Biochemist: The target is a DUF2846 domain-containing protein from Cytophagales, possibly just one domain of it: MKAHVFLPALLLGRWAEVPPPLQDAPAHLVIYRQREFNGSAYAIRINGQKLGVLLPNRYLQLDLPPGRVKVESVRDYFSEKQTVQLEAQPGRTYYFKAVEDIDFLTRTLLLAPVSEAQGQRELQGIKPAPASRSAR

The starting nanobody, numbered sequentially like the target, is: QVQLVESGGGLVQPGGSLRLSCAASRSIAGVFFTGWYRQAPGKERESVASHLRFGFTNYADSVKGRFTISRDNAKNTVYLQMNSLKPEDTAVYYCTTFDVNSRRRSWGQGTQVTVSS

Structural biologist: All structures and outcomes here are computed predictions, with no experimental confirmation.

Biochemist: The first mutant changes binder Val31 to Asn in CDR1 and Val100 to Ile in CDR3. How does it fare?

Structural biologist: It outperforms the start in silico and becomes the best design so far. Asn31 grazes target Gln118, where valine had no stable partner. Position 100 shifts from target Val99 to Ala112, which binder Phe32 leaves. Either mutation could be responsible.

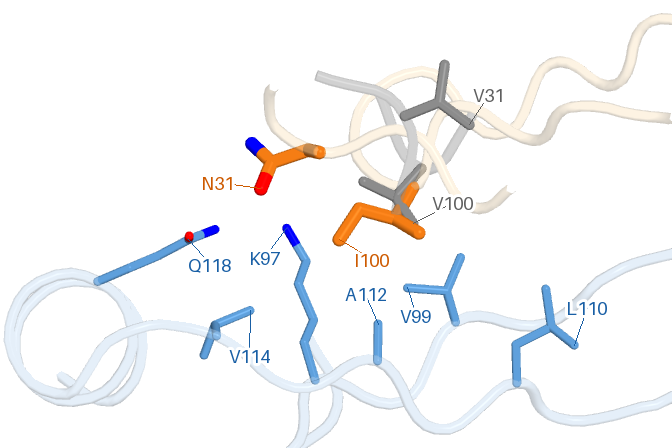
Val100 to Ile and Val31 to Asn near target Val99, Ala112 and Gln118, with old side chains gray, new ones orange and target residues blue. In every panel, a dashed line is a polar contact in that particular model; the description keeps to bonds found in a majority of the models.

Biochemist: On that background, what about Phe56 to Met in CDR2, with Phe98 to Met and Asn101 to Tyr in CDR3?

Structural biologist: Predicted affinity decreases sharply, and no reliable complex emerges. Phe56 lay against target Val84, Leu86, Phe96 and Pro113, Phe98 against target Val99, Asp101 and Leu110, and Asn101 brushed target Lys97. Flexible methionines may replace flat rings poorly.

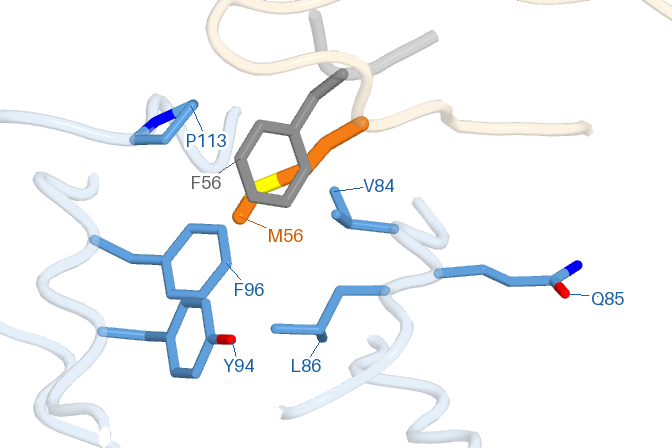
Phe56 to Met beside target Val84, Leu86, Phe96 and Pro113.

Biochemist: And binder Leu52 to Ile, in CDR2?

Structural biologist: It is inferior by the score. Both isomers rest on target Pro113, so the contacts don't explain the loss.

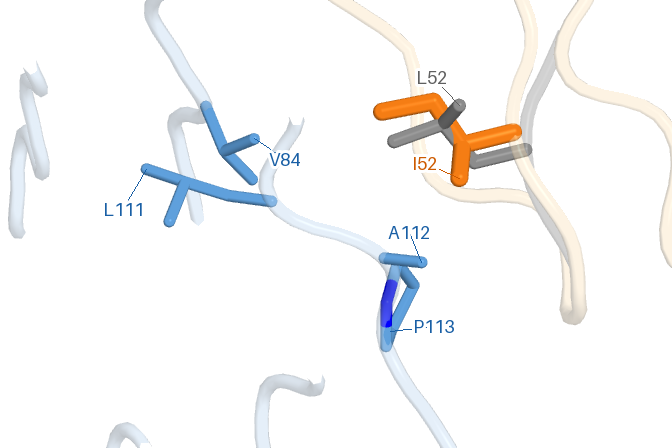
Leu52 to Ile near target Val84 and Pro113.

Biochemist: What about Ala29 to Gly and Phe33 to Pro in CDR1, plus Arg103 to Gly in CDR3?

Structural biologist: The set is predicted to be beneficial and is carried forward. Position 29 still has no lasting contact, while Pro33 skims target Leu110 and Ala112, where phenylalanine no longer had a steady hold. Arg103 had a salt bridge to target Glu36 and leaned on Val99; glycine only brushes target Val99 and Glu100. Binder Lys64 also nears the like-charged target Arg68. The gain has no obvious source, but that bridge appears dispensable.

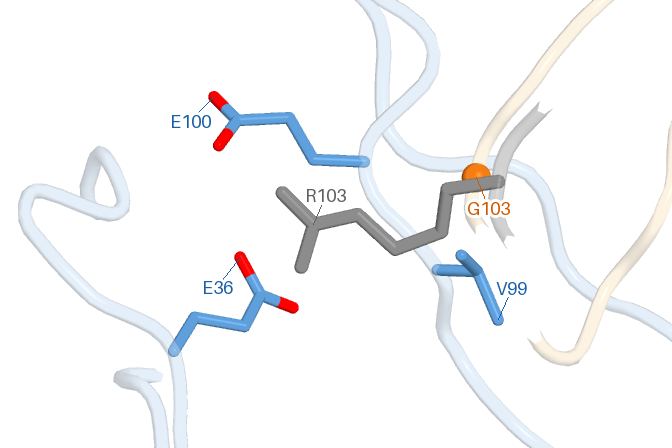
Arg103 to Gly with target Glu36, Val99 and Glu100.

Biochemist: Now binder Pro33 to Tyr, Asn58 to Thr in CDR2, and Ile100 to Leu?

Structural biologist: This mutant underperforms badly in silico, and its placement is uncertain. It alters Pro33's light touch, Asn58's hydrogen bond to the backbone of target Thr83 and Ile100's fit against target Ala112, so the cause is unresolved.

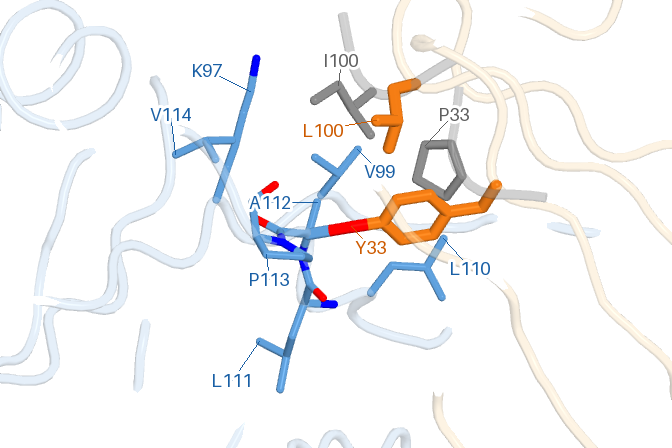
Pro33 to Tyr and Ile100 to Leu near target Leu110 and Ala112.

Biochemist: How about binder Leu52 to Glu, Asn58 to Arg and Asn101 to Asp?

Structural biologist: Predicted affinity decreases steeply. Glu52 stays on target Pro113, and Arg58 leans on target Thr83 without the backbone hydrogen bond. Asp101 turns a hydrogen bond with target Lys97 into a salt bridge, but sits near the negative target Glu122. That repulsion, or a charge against nonpolar proline, may outweigh the new bridge.

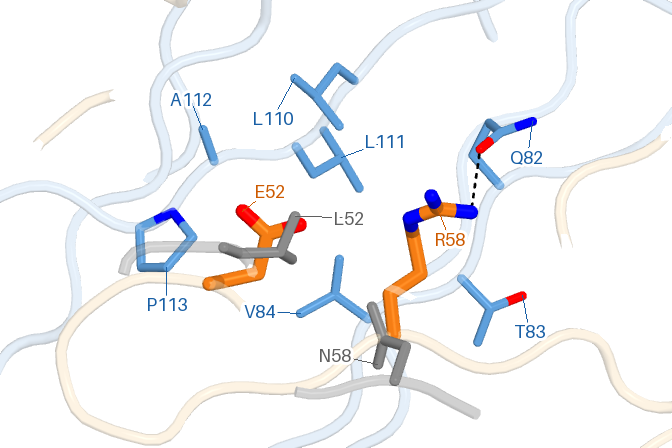
Asn58 to Arg and Leu52 to Glu with target Thr83 and Pro113.

Biochemist: What does binder Asn58 to Tyr do alone?

Structural biologist: It is predicted to be strongly deleterious, leaving no trustworthy binding mode. Asparagine's small amide reached the backbone of target Thr83, and a bulky ring probably fits that strand poorly.

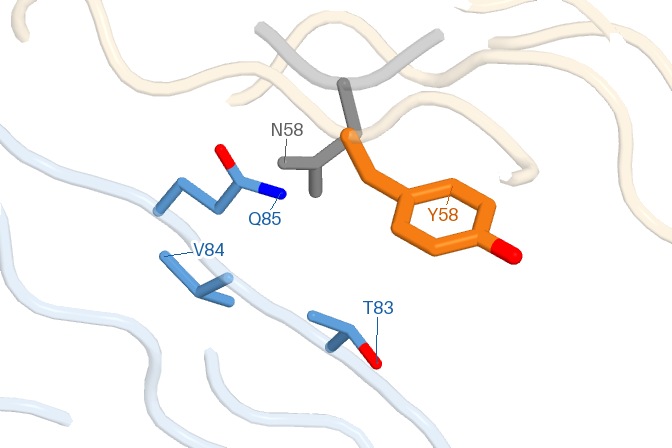
Asn58 to Tyr beside target Thr83, Val84 and Gln85.

Biochemist: And binder Phe56 to Gly?

Structural biologist: By the score it is far inferior, with no dependable docking. The ring nestled among target Val84, Leu86, Tyr94, Phe96 and Pro113. Glycine presumably leaves that hydrophobic patch uncovered and loosens the loop.

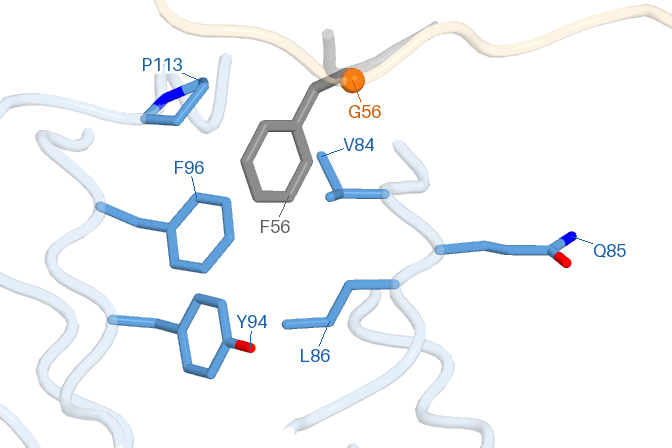
Phe56 to Gly, overlaid on the earlier pose, with target Leu86, Tyr94, Phe96 and Pro113.

Biochemist: What happens with Arg105 to Gly in CDR3?

Structural biologist: The mutant underperforms heavily in silico and cannot be placed reliably. Arg105 formed a salt bridge with target Asp101. Unlike binder Arg103's bridge, this one seems important, though glycine's flexibility could also contribute.

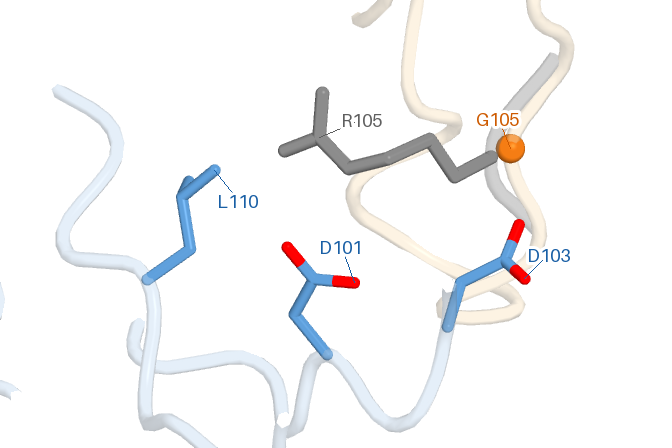
Arg105 to Gly, overlaid on the earlier pose, near target Asp101 and Asp103.

Biochemist: Suppose we take binder Asn31 to Ile and Ile100 to Val?

Structural biologist: Predicted affinity decreases. Position 31 loses its faint contact with target Gln118, while Val100 still meets target Ala112. A polar side chain may suit the glutamine better, or the shorter valine may cover less surface.

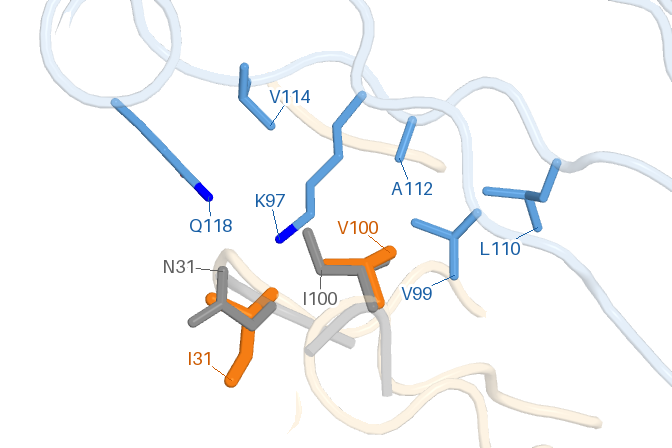
Ile100 to Val and Asn31 to Ile near target Ala112 and Gln118.

Biochemist: What about Phe54 to Arg with Phe56 to Ile, both in CDR2?

Structural biologist: The pair is predicted to be severely deleterious, and the arrangement becomes uncertain. Phe54 covered target Pro113, Val114 and Ser115, adjoining Phe56's hydrophobic patch. A charged chain and a smaller branched one likely cannot reproduce those broad contacts.

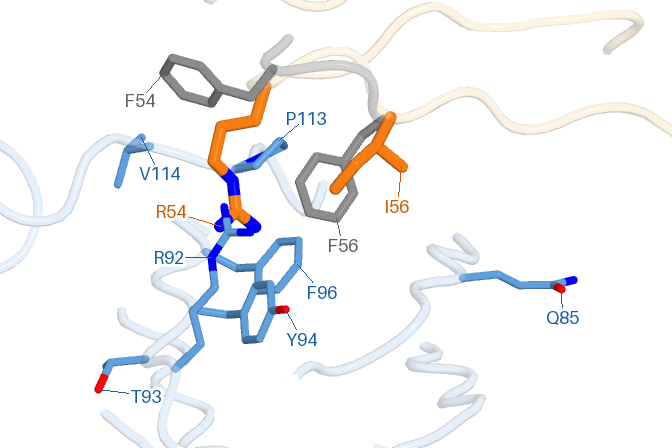
Phe56 to Ile and Phe54 to Arg, overlaid on the earlier pose, with target Tyr94, Phe96, Pro113 and Val114.

Biochemist: And binder Ile100 to Asp with Gly103 to Phe?

Structural biologist: It is markedly inferior by the score, without a credible complex. Ile100 sat against target Ala112, a poor neighbor for a carboxylate. Gly103 only skimmed target Val99 and Glu100; arginine was accommodated there earlier, so bulk alone is a doubtful explanation.

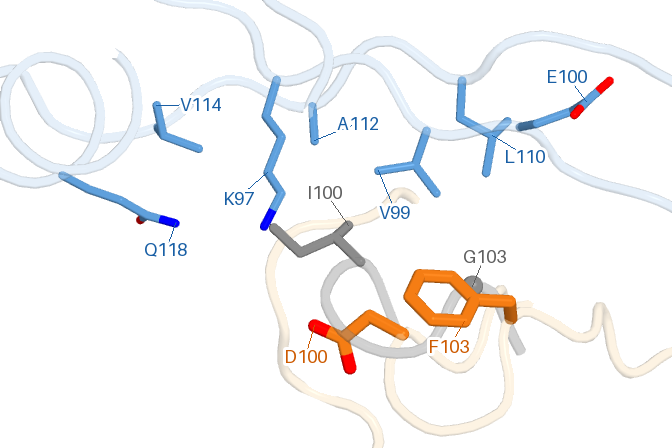
Gly103 to Phe and Ile100 to Asp near target Val99, Glu100 and Ala112.

Biochemist: How do Arg53 to Gly in CDR2, Phe98 to Tyr and Ile100 to Val fare together?

Structural biologist: Predicted affinity decreases greatly, and no convincing fit appears. Arg53 hydrogen-bonded to the backbone of target Pro113, Phe98 lay over target Val99, Asp101 and Leu110, and Ile100 met target Ala112. Earlier designs dock with Val100, so I suspect the missing arginine or the added hydroxyl.

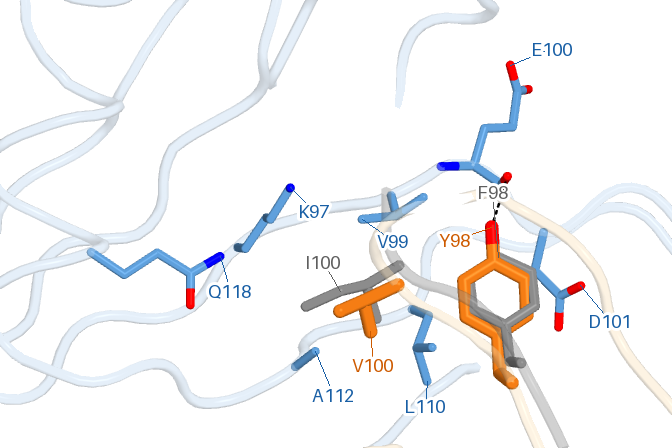
Phe98 to Tyr and Ile100 to Val with target Val99, Asp101, Leu110 and Ala112.

Biochemist: What about binder Leu52 to Phe?

Structural biologist: It is superior by the score and becomes the best design so far. The ring keeps target Pro113 and also reaches Val84, plausibly covering hydrophobic surface that the other side chains tried here miss. Binder Ile100 gains target Lys97, and binder Lys64 leaves target Arg68. Binder Asn58 now rests against target Thr83 without its hydrogen bond, so that bond seems not to be essential.

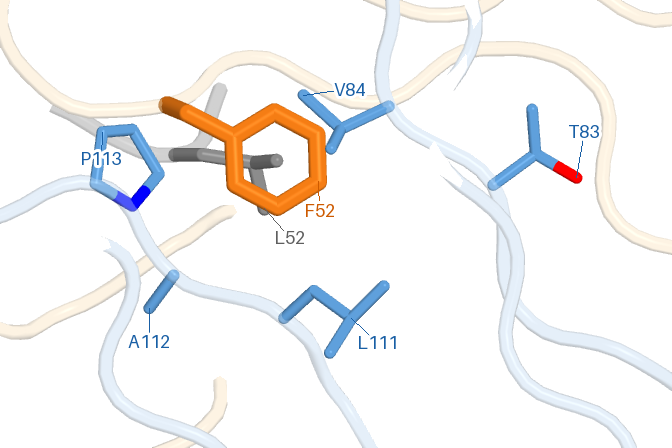
Leu52 to Phe between target Val84 and Pro113.

Biochemist: From there, binder Phe98 to Gly with Ile100 to Thr?

Structural biologist: This mutant underperforms by a wide margin in silico, with no reliable placement. Glycine removes the ring from target Val99, Asp101 and Leu110, and threonine puts a hydroxyl where isoleucine met target Lys97 and Ala112. CDR3 probably loses too much nonpolar surface.

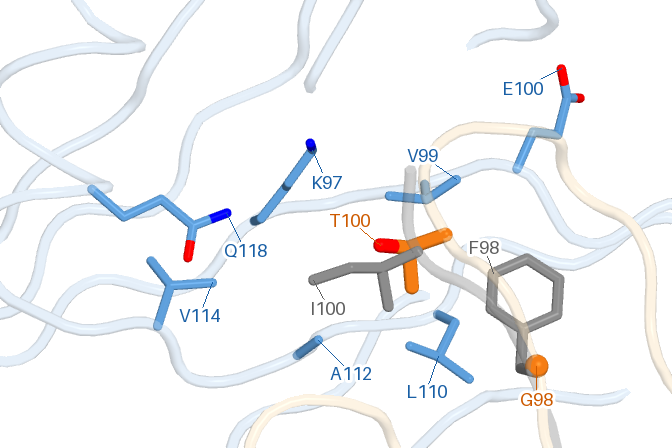
Ile100 to Thr and Phe98 to Gly, overlaid on the earlier pose, near target Lys97, Val99, Leu110 and Ala112.

Biochemist: And binder Asn58 to Pro with Phe98 to Tyr?

Structural biologist: They are predicted to be highly deleterious, and the nanobody docks differently. Position 58 moves from target Thr83 to Pro65, and position 98 leaves its usual patch for target Asp24, Ala25 and Pro26. These contacts likely reflect loss of the original fit, which either mutation could cause.

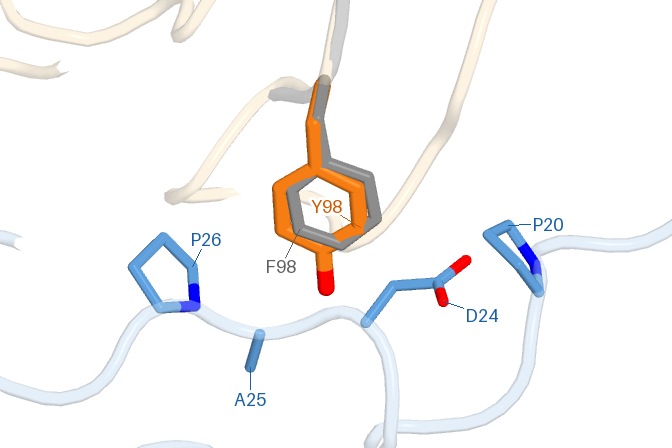
Phe98 to Tyr, with the old binder overlaid on the new pose, near target Asp24, Ala25 and Pro26.

Biochemist: What about binder Asn31 to Thr with Thr57 to Val in CDR2?

Structural biologist: Predicted affinity decreases. Thr31 lacks asparagine's light contacts with target Val114 and Gln118, Val57 grazes target Gln85 as threonine did, and binder Ile100 loses target Lys97. Polarity alone may not suffice at position 31, though neither mutation is isolated.

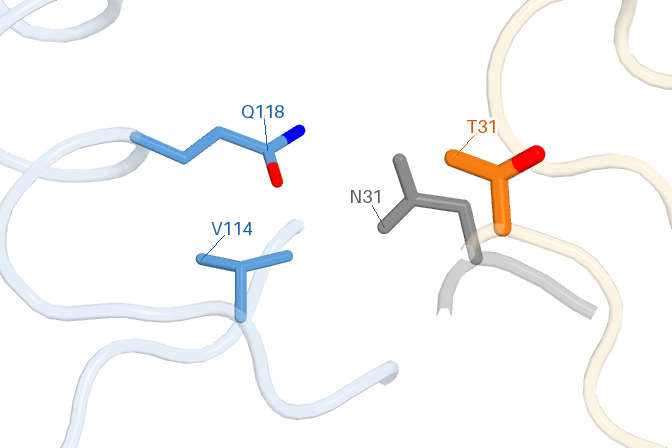
Asn31 to Thr near target Val114 and Gln118.

Biochemist: Which design is best overall?

Structural biologist: The one combining Ala29 to Gly, Val31 to Asn, Phe33 to Pro, Leu52 to Phe, Val100 to Ile and Arg103 to Gly. It far outperforms the start in silico, with a confidently predicted interface: QVQLVESGGGLVQPGGSLRLSCAASRSIGGNFPTGWYRQAPGKERESVASHFRFGFTNYADSVKGRFTISRDNAKNTVYLQMNSLKPEDTAVYYCTTFDINSGRRSWGQGTQVTVSS

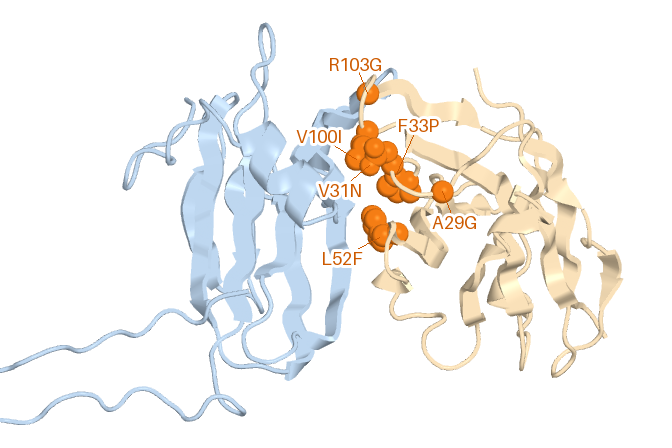
The final complex, with the target pale blue, the binder pale orange and side chains differing from the start as orange spheres.

Biochemist: So what does this target want from a binder?

Structural biologist: The predictions favor aromatic rings over its hydrophobic strands. Binder Phe52, Phe54 and Phe56 surround target Pro113, with Phe56 reaching Val84, Leu86, Tyr94 and Phe96. In CDR3, they favor Phe98 over target Val99 and Leu110, and nonpolar Ile100 against target Lys97 and Ala112.

Around that core, they favor binder Arg105 paired with target Asp101, and compact Asn58 beside target Thr83. Binder Arg53 and Asn101 add hydrogen bonds to target Gln118 and Lys97, though neither is changed alone.

They disfavor removing Phe56's ring or Arg105's charge, and putting tyrosine at 58 or isoleucine at 52. On the weaker evidence of combined mutations, they also argue against replacing Phe54 or Phe98, even with tyrosine at 98, and against acidic side chains at binder positions 52 and 100.